Substitutions in a nanobody designed against Cag_1190

The target is the nucleoid-associated protein Cag_1190 from Chlorobium chlorochromatii.

Target sequence: MAMPNLGDMMKQIQQAGEKMQEVQKQLERLVAHGEAGGGMVKATVSGKQKLLSLAIDPEIMDDYEMVQDLVVAAVNSALDASLKLAQDEIGKVTGGMMNPTELLKNLNLGQ

Starting nanobody, numbered sequentially along the chain: QWQLVESGGGLVQAGGSLRLSCTASGFIFGLLLIGWYRQTAGNEREWVAFIFSTGRIKYADSVKGRFTISRDNAKNTVYLQMNSLKPEDTAVYYCAAETLRNGGAIRYWGQGTPVTVSS

Here is the predicted structure of the unmutated complex.
């Protein structure tokens, strides 16, 4: 039985690198949402854990302490949803062959 | 540990009134809002009226001018006075509280109290 040679090992390393690049591209396209205060504050976050937008109902804007609390809650809810979307997307792109948690750590996302 | 218990639902003719009550069985740490949602068969729950922890009140457009939400802190109770009821108000009404926990918002539900408005 022939052993894998150096060329076969290098091919596997290249294929893993290509899958990681594909994962990064897919995560950039994902969008996750979170809300607080019965929807008075809504946050949108990318699959790479970047805050993309906030929507704040004008009726609460004069209560800055409440707005601060609701923004924190909405953003954190969106970040939690983004992490789950990223884990699911990694499963789809890699066919379940890679550990989503370890890949997210290597991409410096989450945790 | 704490629970939300609704009461006051029932059958009423169009144009009539009902008052719903929601009592919390204990102290709610980190309360952001408390109020009411409603749900018709086959649909998602929709918000109706909220009291925020600061005392600010908000109503859904469909109930403005007809419903009044109020709070009795001594009884740990929130009320929904529903006047000028329409058949479209028929739903299961849920008390809900939203709290800040671990930096996120968590919503807790009561068991629901049915309201039927006949024409």
């Amino acid at each position: 039985m022939a052993m894998p040679n150096l060329g076969d090992m290098m091919k596997q390393i290249q294929q893993a690198g290509e899958k990681m690049q594909e994962v990064q591209k897919q995560l950039e396209r994902l969008v996750a949402h979170g809300e607080a205060g019965g929807g008075m504050v809504k946050a949108t976050v990318s699959g790479k854990q970047k805050l993309l937008s906030l929507a704040i109902d004008p009726e609460i804007m004069d209560d800055y302490e409440m707005v601060q609390d609701l923004v924190v809650a909405a953003v954190n809810s969106a970040l939690d949803a983004s992490l789950k979307l990223a884990q699911d997307e990694i499963g789809k792109v890699t066919g379940g062959m890679m550990n989503p948690t370890e890949l997210l750590k290597n991409l410096n996302l989450g945790q | 540990q704490w629970q939300l218990v609704e009461s006051g639902g029932g059958l009423v003719q169009a144009g009539g009134s009902l008052r719903l009550s929601c009592t919390a069985s204990g102290f709610i740490f980190g309360l952001l809002l408390i109020g009411w949602y409603r749900q018709t068969a086959g649909n998602e729950r929709e918000w109706v009226a909220f009291i925020f922890s600061t005392g600010r009140i908000k109503y859904a457009d469909s109930v403005k001018g007809r419903f009044t939400i109020s709070r009795d802190n001594a009884k740990n109770t929130v009320y929904l006075q529903m006047n000028s009821l329409k058949p479209e108000d028929t739903a299961v009404y849920y008390c809900a509280a939203e709290t800040l926990r671990n930096g996120g918002a968590i919503r807790y539900w009561g068991q629901g109290t049915p309201v039927t408005v006949s024409s």

All structures and outcomes described here come from computational prediction, and none has been measured.

1. F52Y/T54N/K58R/A105P leaves predicted affinity about where it starts. The nanobody's Y52 gains a hydrogen bond to the backbone of target G37 but gives up contact with target L70. Its P105 rests on the target's helical A73, N76 and S77, whereas alanine lay against target A36. These exchanges bring no clear benefit, and the starting design remains the current lead.

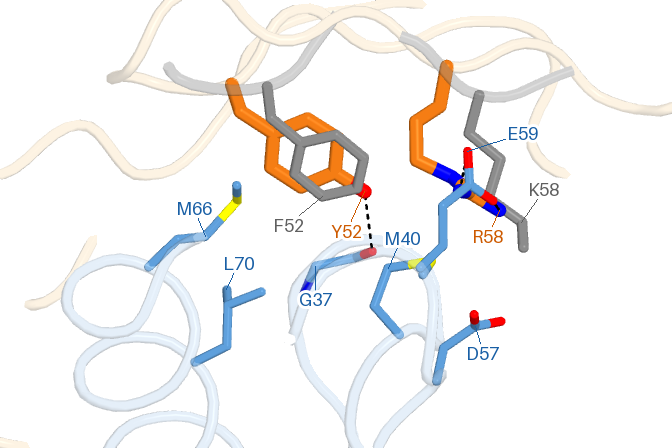
F52Y and K58R are shown near target G37, M40, E59 and M66, with old side chains gray, new ones orange and target residues blue. Only one of the repeated predictions is pictured each time, with dashes for its possible hydrogen bonds; a bond that most other predictions lack is treated as absent in the text.

2. With L32F/F52Y/G104M, predicted affinity rises, and this mutant becomes the current lead. In CDR1, L32 only grazes target L70, while the larger F32 lies against both M66 and L70 of the target. Y52 again bonds to the target's G37 backbone, and M104 makes only marginal contact. Better coverage of the hydrophobic patch is a plausible cause, though no substitution is isolated.

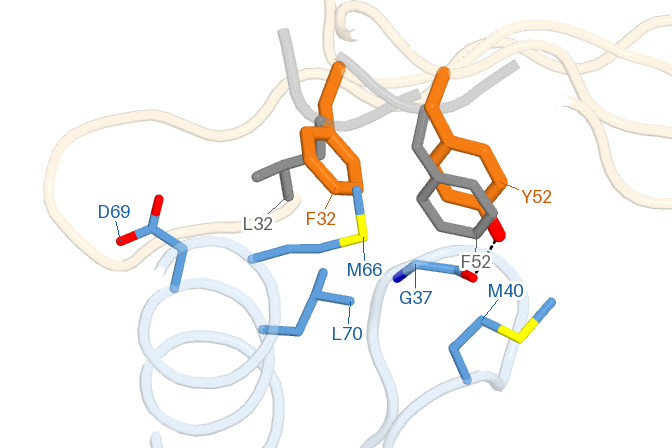
F52Y and L32F appear with target G37, M40, M66 and L70.

3. L33K/R56N/E98H/M104Y is computed to be strongly unfavorable. No reliable bound arrangement emerges, so only the old contacts can be read. In the current lead, L33 sits against target G37, E98 bonds to the backbone of target G37 and G38, and R56 pairs with target D62. Bringing lysine's charge against the glycine loop while altering these polar anchors may be too disruptive.

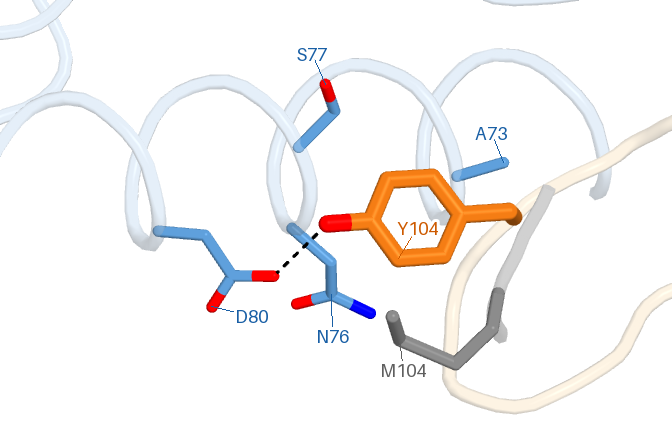
M104Y is drawn beside target A73, N76, S77 and D80.

4. For Y52F/S53N/R56K/R107L, computed binding goes down. The nanobody shifts on the target, and F52, lacking a hydroxyl, cannot keep the bond to target G37. K56 pairs with target E65 in place of arginine's links to target E59 and D62, while L107 loses a salt bridge to target E35. New bonds from framework Y37 to the glycine loop apparently do not compensate.

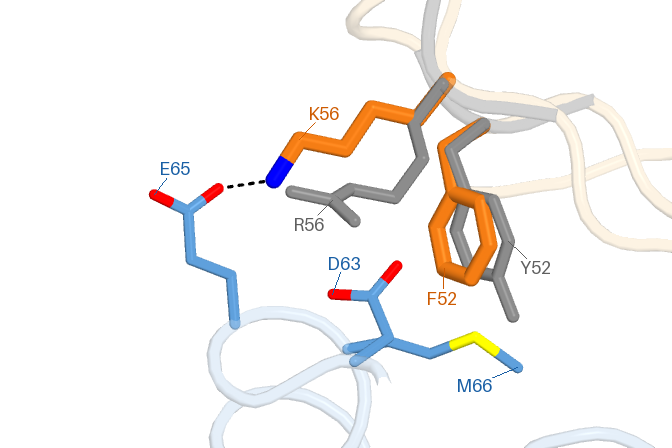
R56K and Y52F are shown near target D63, E65 and M66, with the old binder laid onto the new pose.

5. T54N/K58R/A105P comes out ahead in the prediction and is carried forward. In CDR2, N54 hydrogen-bonds to target D63, which threonine only brushed, and the broad guanidinium of R58 reaches target D57 as well as E59. In CDR3, P105 settles against target A36, A73 and S77. The same substitutions bring no gain in mutant 1, which suggests that their value depends on F32, M104 or both.

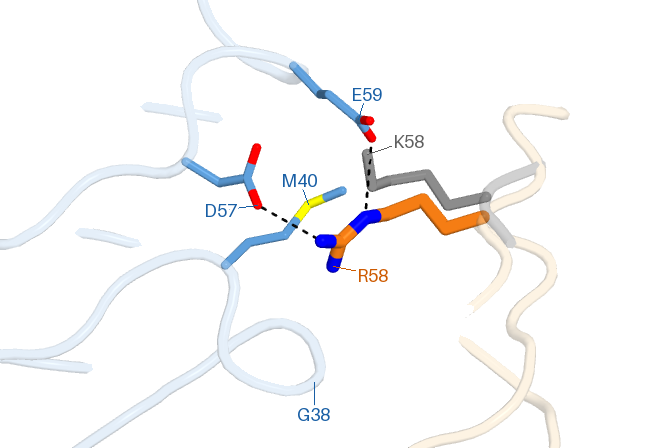
K58R is shown among target G38, M40, D57 and E59.

6. Predicted affinity falls steeply on reverting three positions.

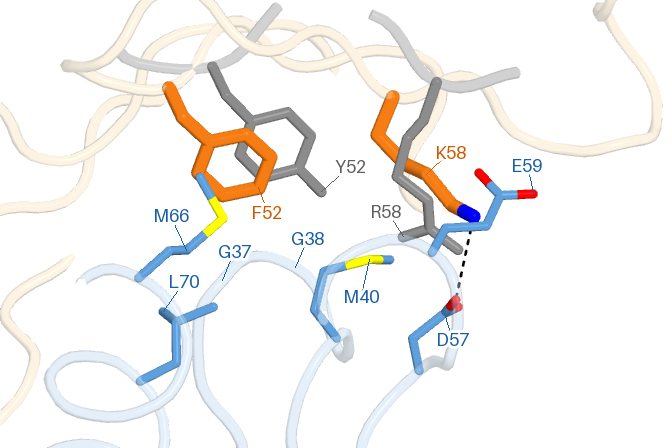
R58K and Y52F appear with target G37, M40, D57, E59 and M66.

7. T99Y/L100I/N102G is computed to be roughly neutral. Positions 99 and 102 make no lasting contact with the target before or after. I100 keeps leucine's contact with target D69 and adds target A73, while F32 loses its packing. Gains and losses may cancel, and the current lead stands.

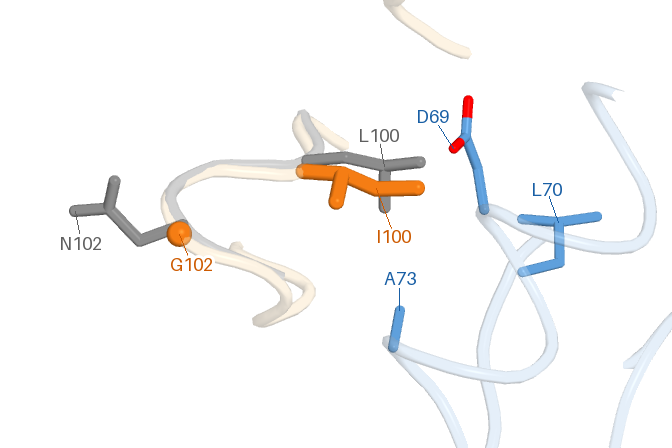
L100I and N102G are drawn with target D69, L70 and A73.

8. I34V/L100I/R107Y comes out about level in the prediction and is not kept. Y107 hydrogen-bonds to the backbone of target G38, which arginine only skims, and I100 again reaches target A73. Against this, F32 leaves target G37 and M66, possibly offsetting the new bond. Position 34 stays out of the interface.

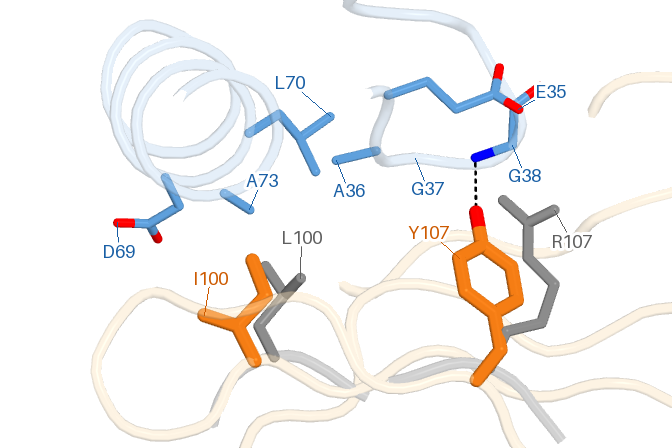
L100I and R107Y are shown with target E35 through G38, D69, L70 and A73.

9. After I57L/M104S/R107I, computed binding hardly moves. Serine retains only a trace of methionine's contact with target N76, and neither L57 nor I107 engages the target firmly. N54 loses its bond to target D63 as E98 gains one to target G38. A long side chain at 104 thus seems dispensable in this setting.

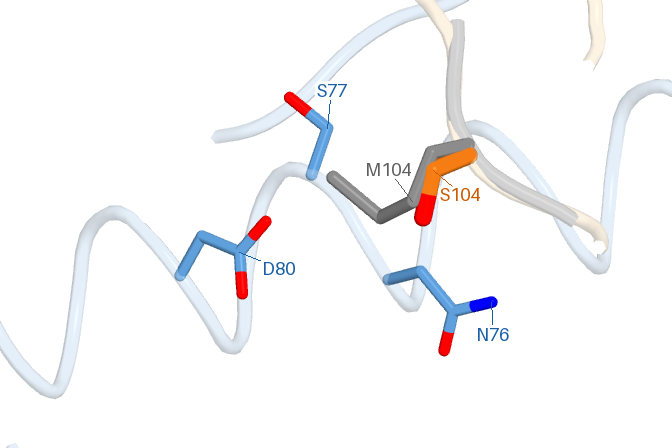
M104S appears beside target N76, S77 and D80.

10. F32L/N54T/R58K/P105A comes out far behind in the prediction. L32 holds target L70 but not G37 or M66, T54 lacks the bond to target D63, and A105 keeps only target A73 among proline's partners. K58 preserves the salt bridges, so thinner packing and the missing hydrogen bond are likelier causes. E98 also lies close to the like-charged target E35.

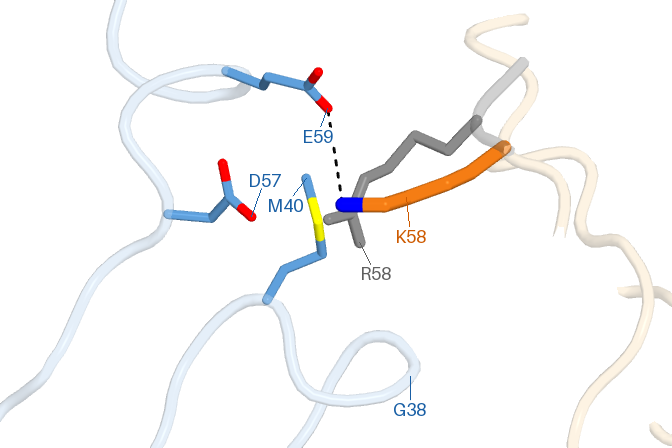
R58K is drawn with target G38, M40, D57 and E59.

11. With I34V/M104L/R107Y, predicted affinity holds about steady. Leucine lies against target N76 much as methionine does, as suits an exchange between similar nonpolar side chains. Y107 this time only brushes target E35 through G38, so its hydrogen bond in mutant 8 does not appear dependable.

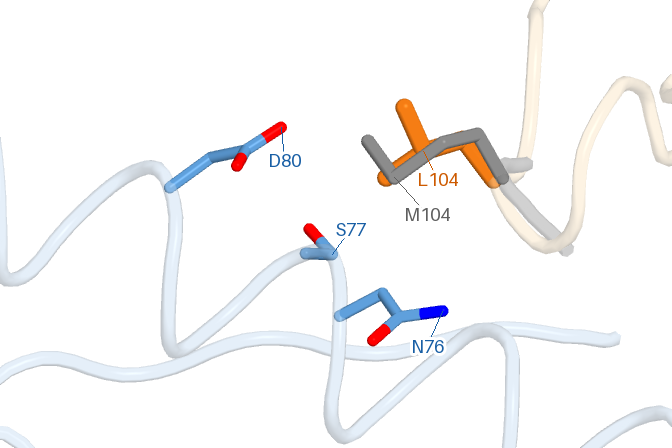
M104L is shown near target N76, S77 and D80.

12. L33H/L100I/P105L sends computed binding sharply down. The nanobody cannot be placed on the target with confidence. Since I100 is tolerated in mutants 7 and 8, suspicion falls on the other substitutions. Histidine may fit poorly where L33 meets target G37, and leucine may crowd the site between target A36, A73 and S77 that compact P105 occupies.

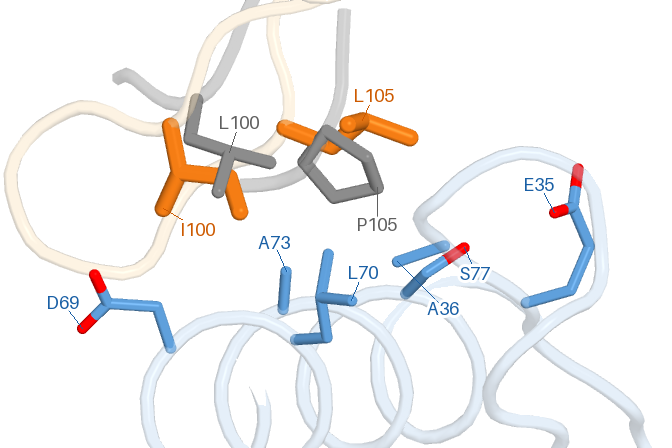
L100I and P105L appear with target A36, D69, A73 and S77.

13. F32L/S53N/R58K/R107L leaves predicted affinity essentially unchanged. L32 retains only target L70, K58 pairs with target E59 but no longer D57, and N53 and L107 stay clear of the target. The contacts do not explain why these losses cost so little. Mutant 10 shares F32L/R58K, so its decline probably involves N54T, P105A or both.

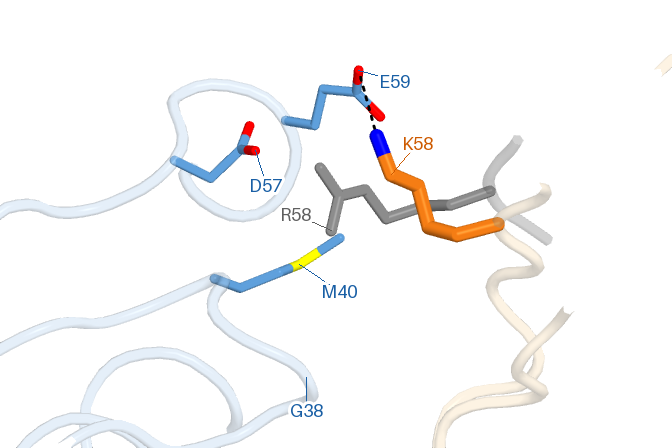
R58K is shown beside target G38, M40, D57 and E59.

14. G30S/N102G/M104S is computed to be unfavorable. S104 loosens the contact with target N76, G102 scarcely reaches that residue, and S30 has no steady partner. M104S and N102G each occur in neutral mutants, so the cause may be G30S or the combination. The effect could be indirect, as F32 slips from target G37 and M66, and Y52 from target M40.

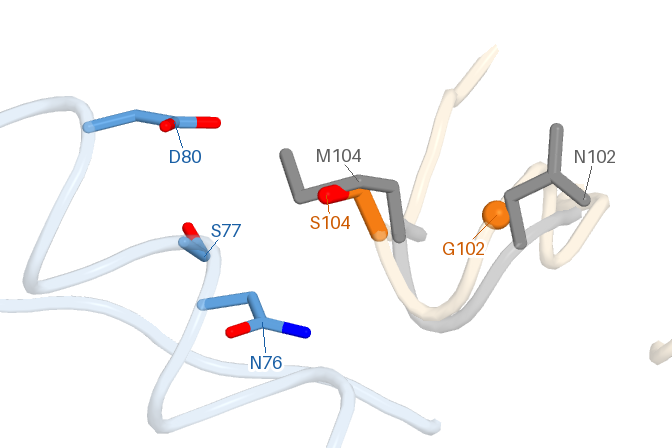
M104S and N102G are drawn with target N76, S77 and D80.

15. With N54R/R56H/R58N, predicted affinity falls. H56 keeps the bond to the target's E59 backbone but not the salt bridge to target D62, and short, neutral N58 loses those to target D57 and E59. R54 trades target D63 for salt bridges to target E65 and D69. Positive charge there apparently cannot replace that at 56 and 58, although weaker packing by F32 and Y52 may contribute.

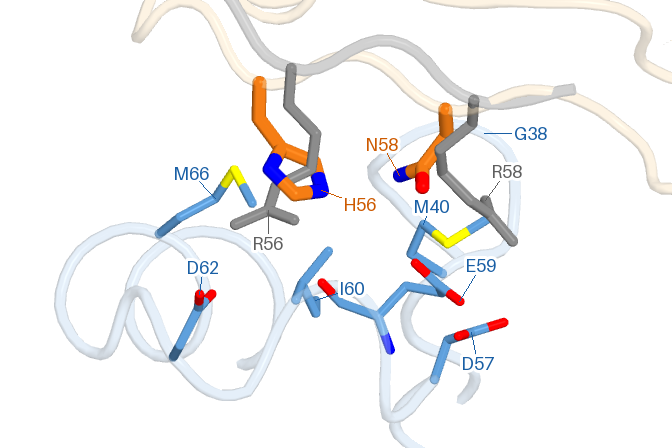
R56H and R58N appear with target M40, D57, E59, D62 and M66.

16. G30E/I57L/N102G/R107Y is computed to be favorable and becomes the current lead. Y107 replaces arginine's glancing contact with a hydrogen bond to the target's G38 backbone, and M104 extends onto target S77. L57 and G102 touch the target only lightly, and E30 has no steady contact. R107Y also occurs in neutral mutants, once with the same bond, so the contacts do not fully explain the gain.

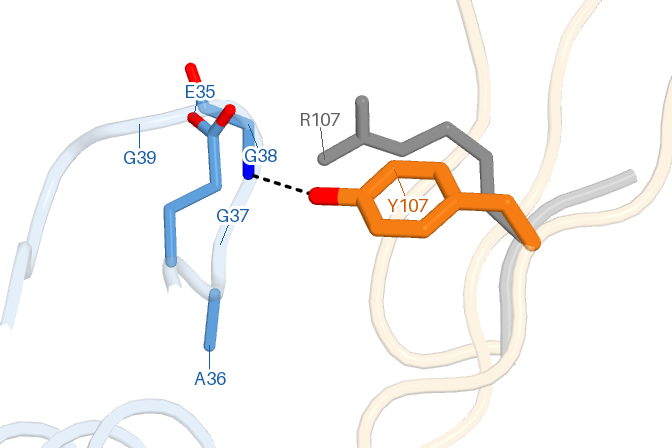
R107Y is shown next to target E35 through G39.

Mutant 16 is the best design overall and carries G30E/L32F/F52Y/T54N/I57L/K58R/N102G/G104M/A105P/R107Y. It comes out far ahead of the starting nanobody in the prediction, although confidence in its modelled interface is moderate.

Final sequence: QWQLVESGGGLVQAGGSLRLSCTASGFIFELFLIGWYRQTAGNEREWVAFIYSNGRLRYADSVKGRFTISRDNAKNTVYLQMNSLKPEDTAVYYCAAETLRGGMPIYYWGQGTPVTVSS

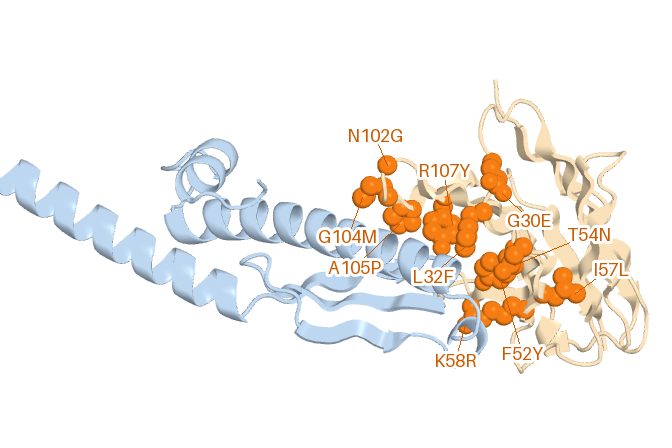
The final complex is shown with the target pale blue, the binder pale orange and side chains that differ from the start as orange spheres.

The predictions favor a binder that engages the target's glycine loop, its acidic stretch and the neighboring helix together. Target G37 and G38 offer only backbone, which suits nonpolar packing by the binder's L33 and F50 and hydrogen bonds from its Y52, E98 and, less consistently, Y107. The acidic stretch from target D57 to D63 suits arginines at binder positions 56 and 58, with lysine sometimes tolerated at 58, and a neutral hydrogen-bond donor such as asparagine at 54.

Along the target helix, the favored designs place F32 on target M66 and L70 and compact P105 against target A73 and S77. Binder position 100 accepts leucine or isoleucine, and positions 104 and 107 tolerate several side chains. The predictions disfavor combinations that put a polar or charged residue at 33, remove the Y52 hydroxyl, replace R56, or exchange P105 for alanine or leucine. Because every mutant combines substitutions, each of these preferences is an inference that may depend on the surrounding residues.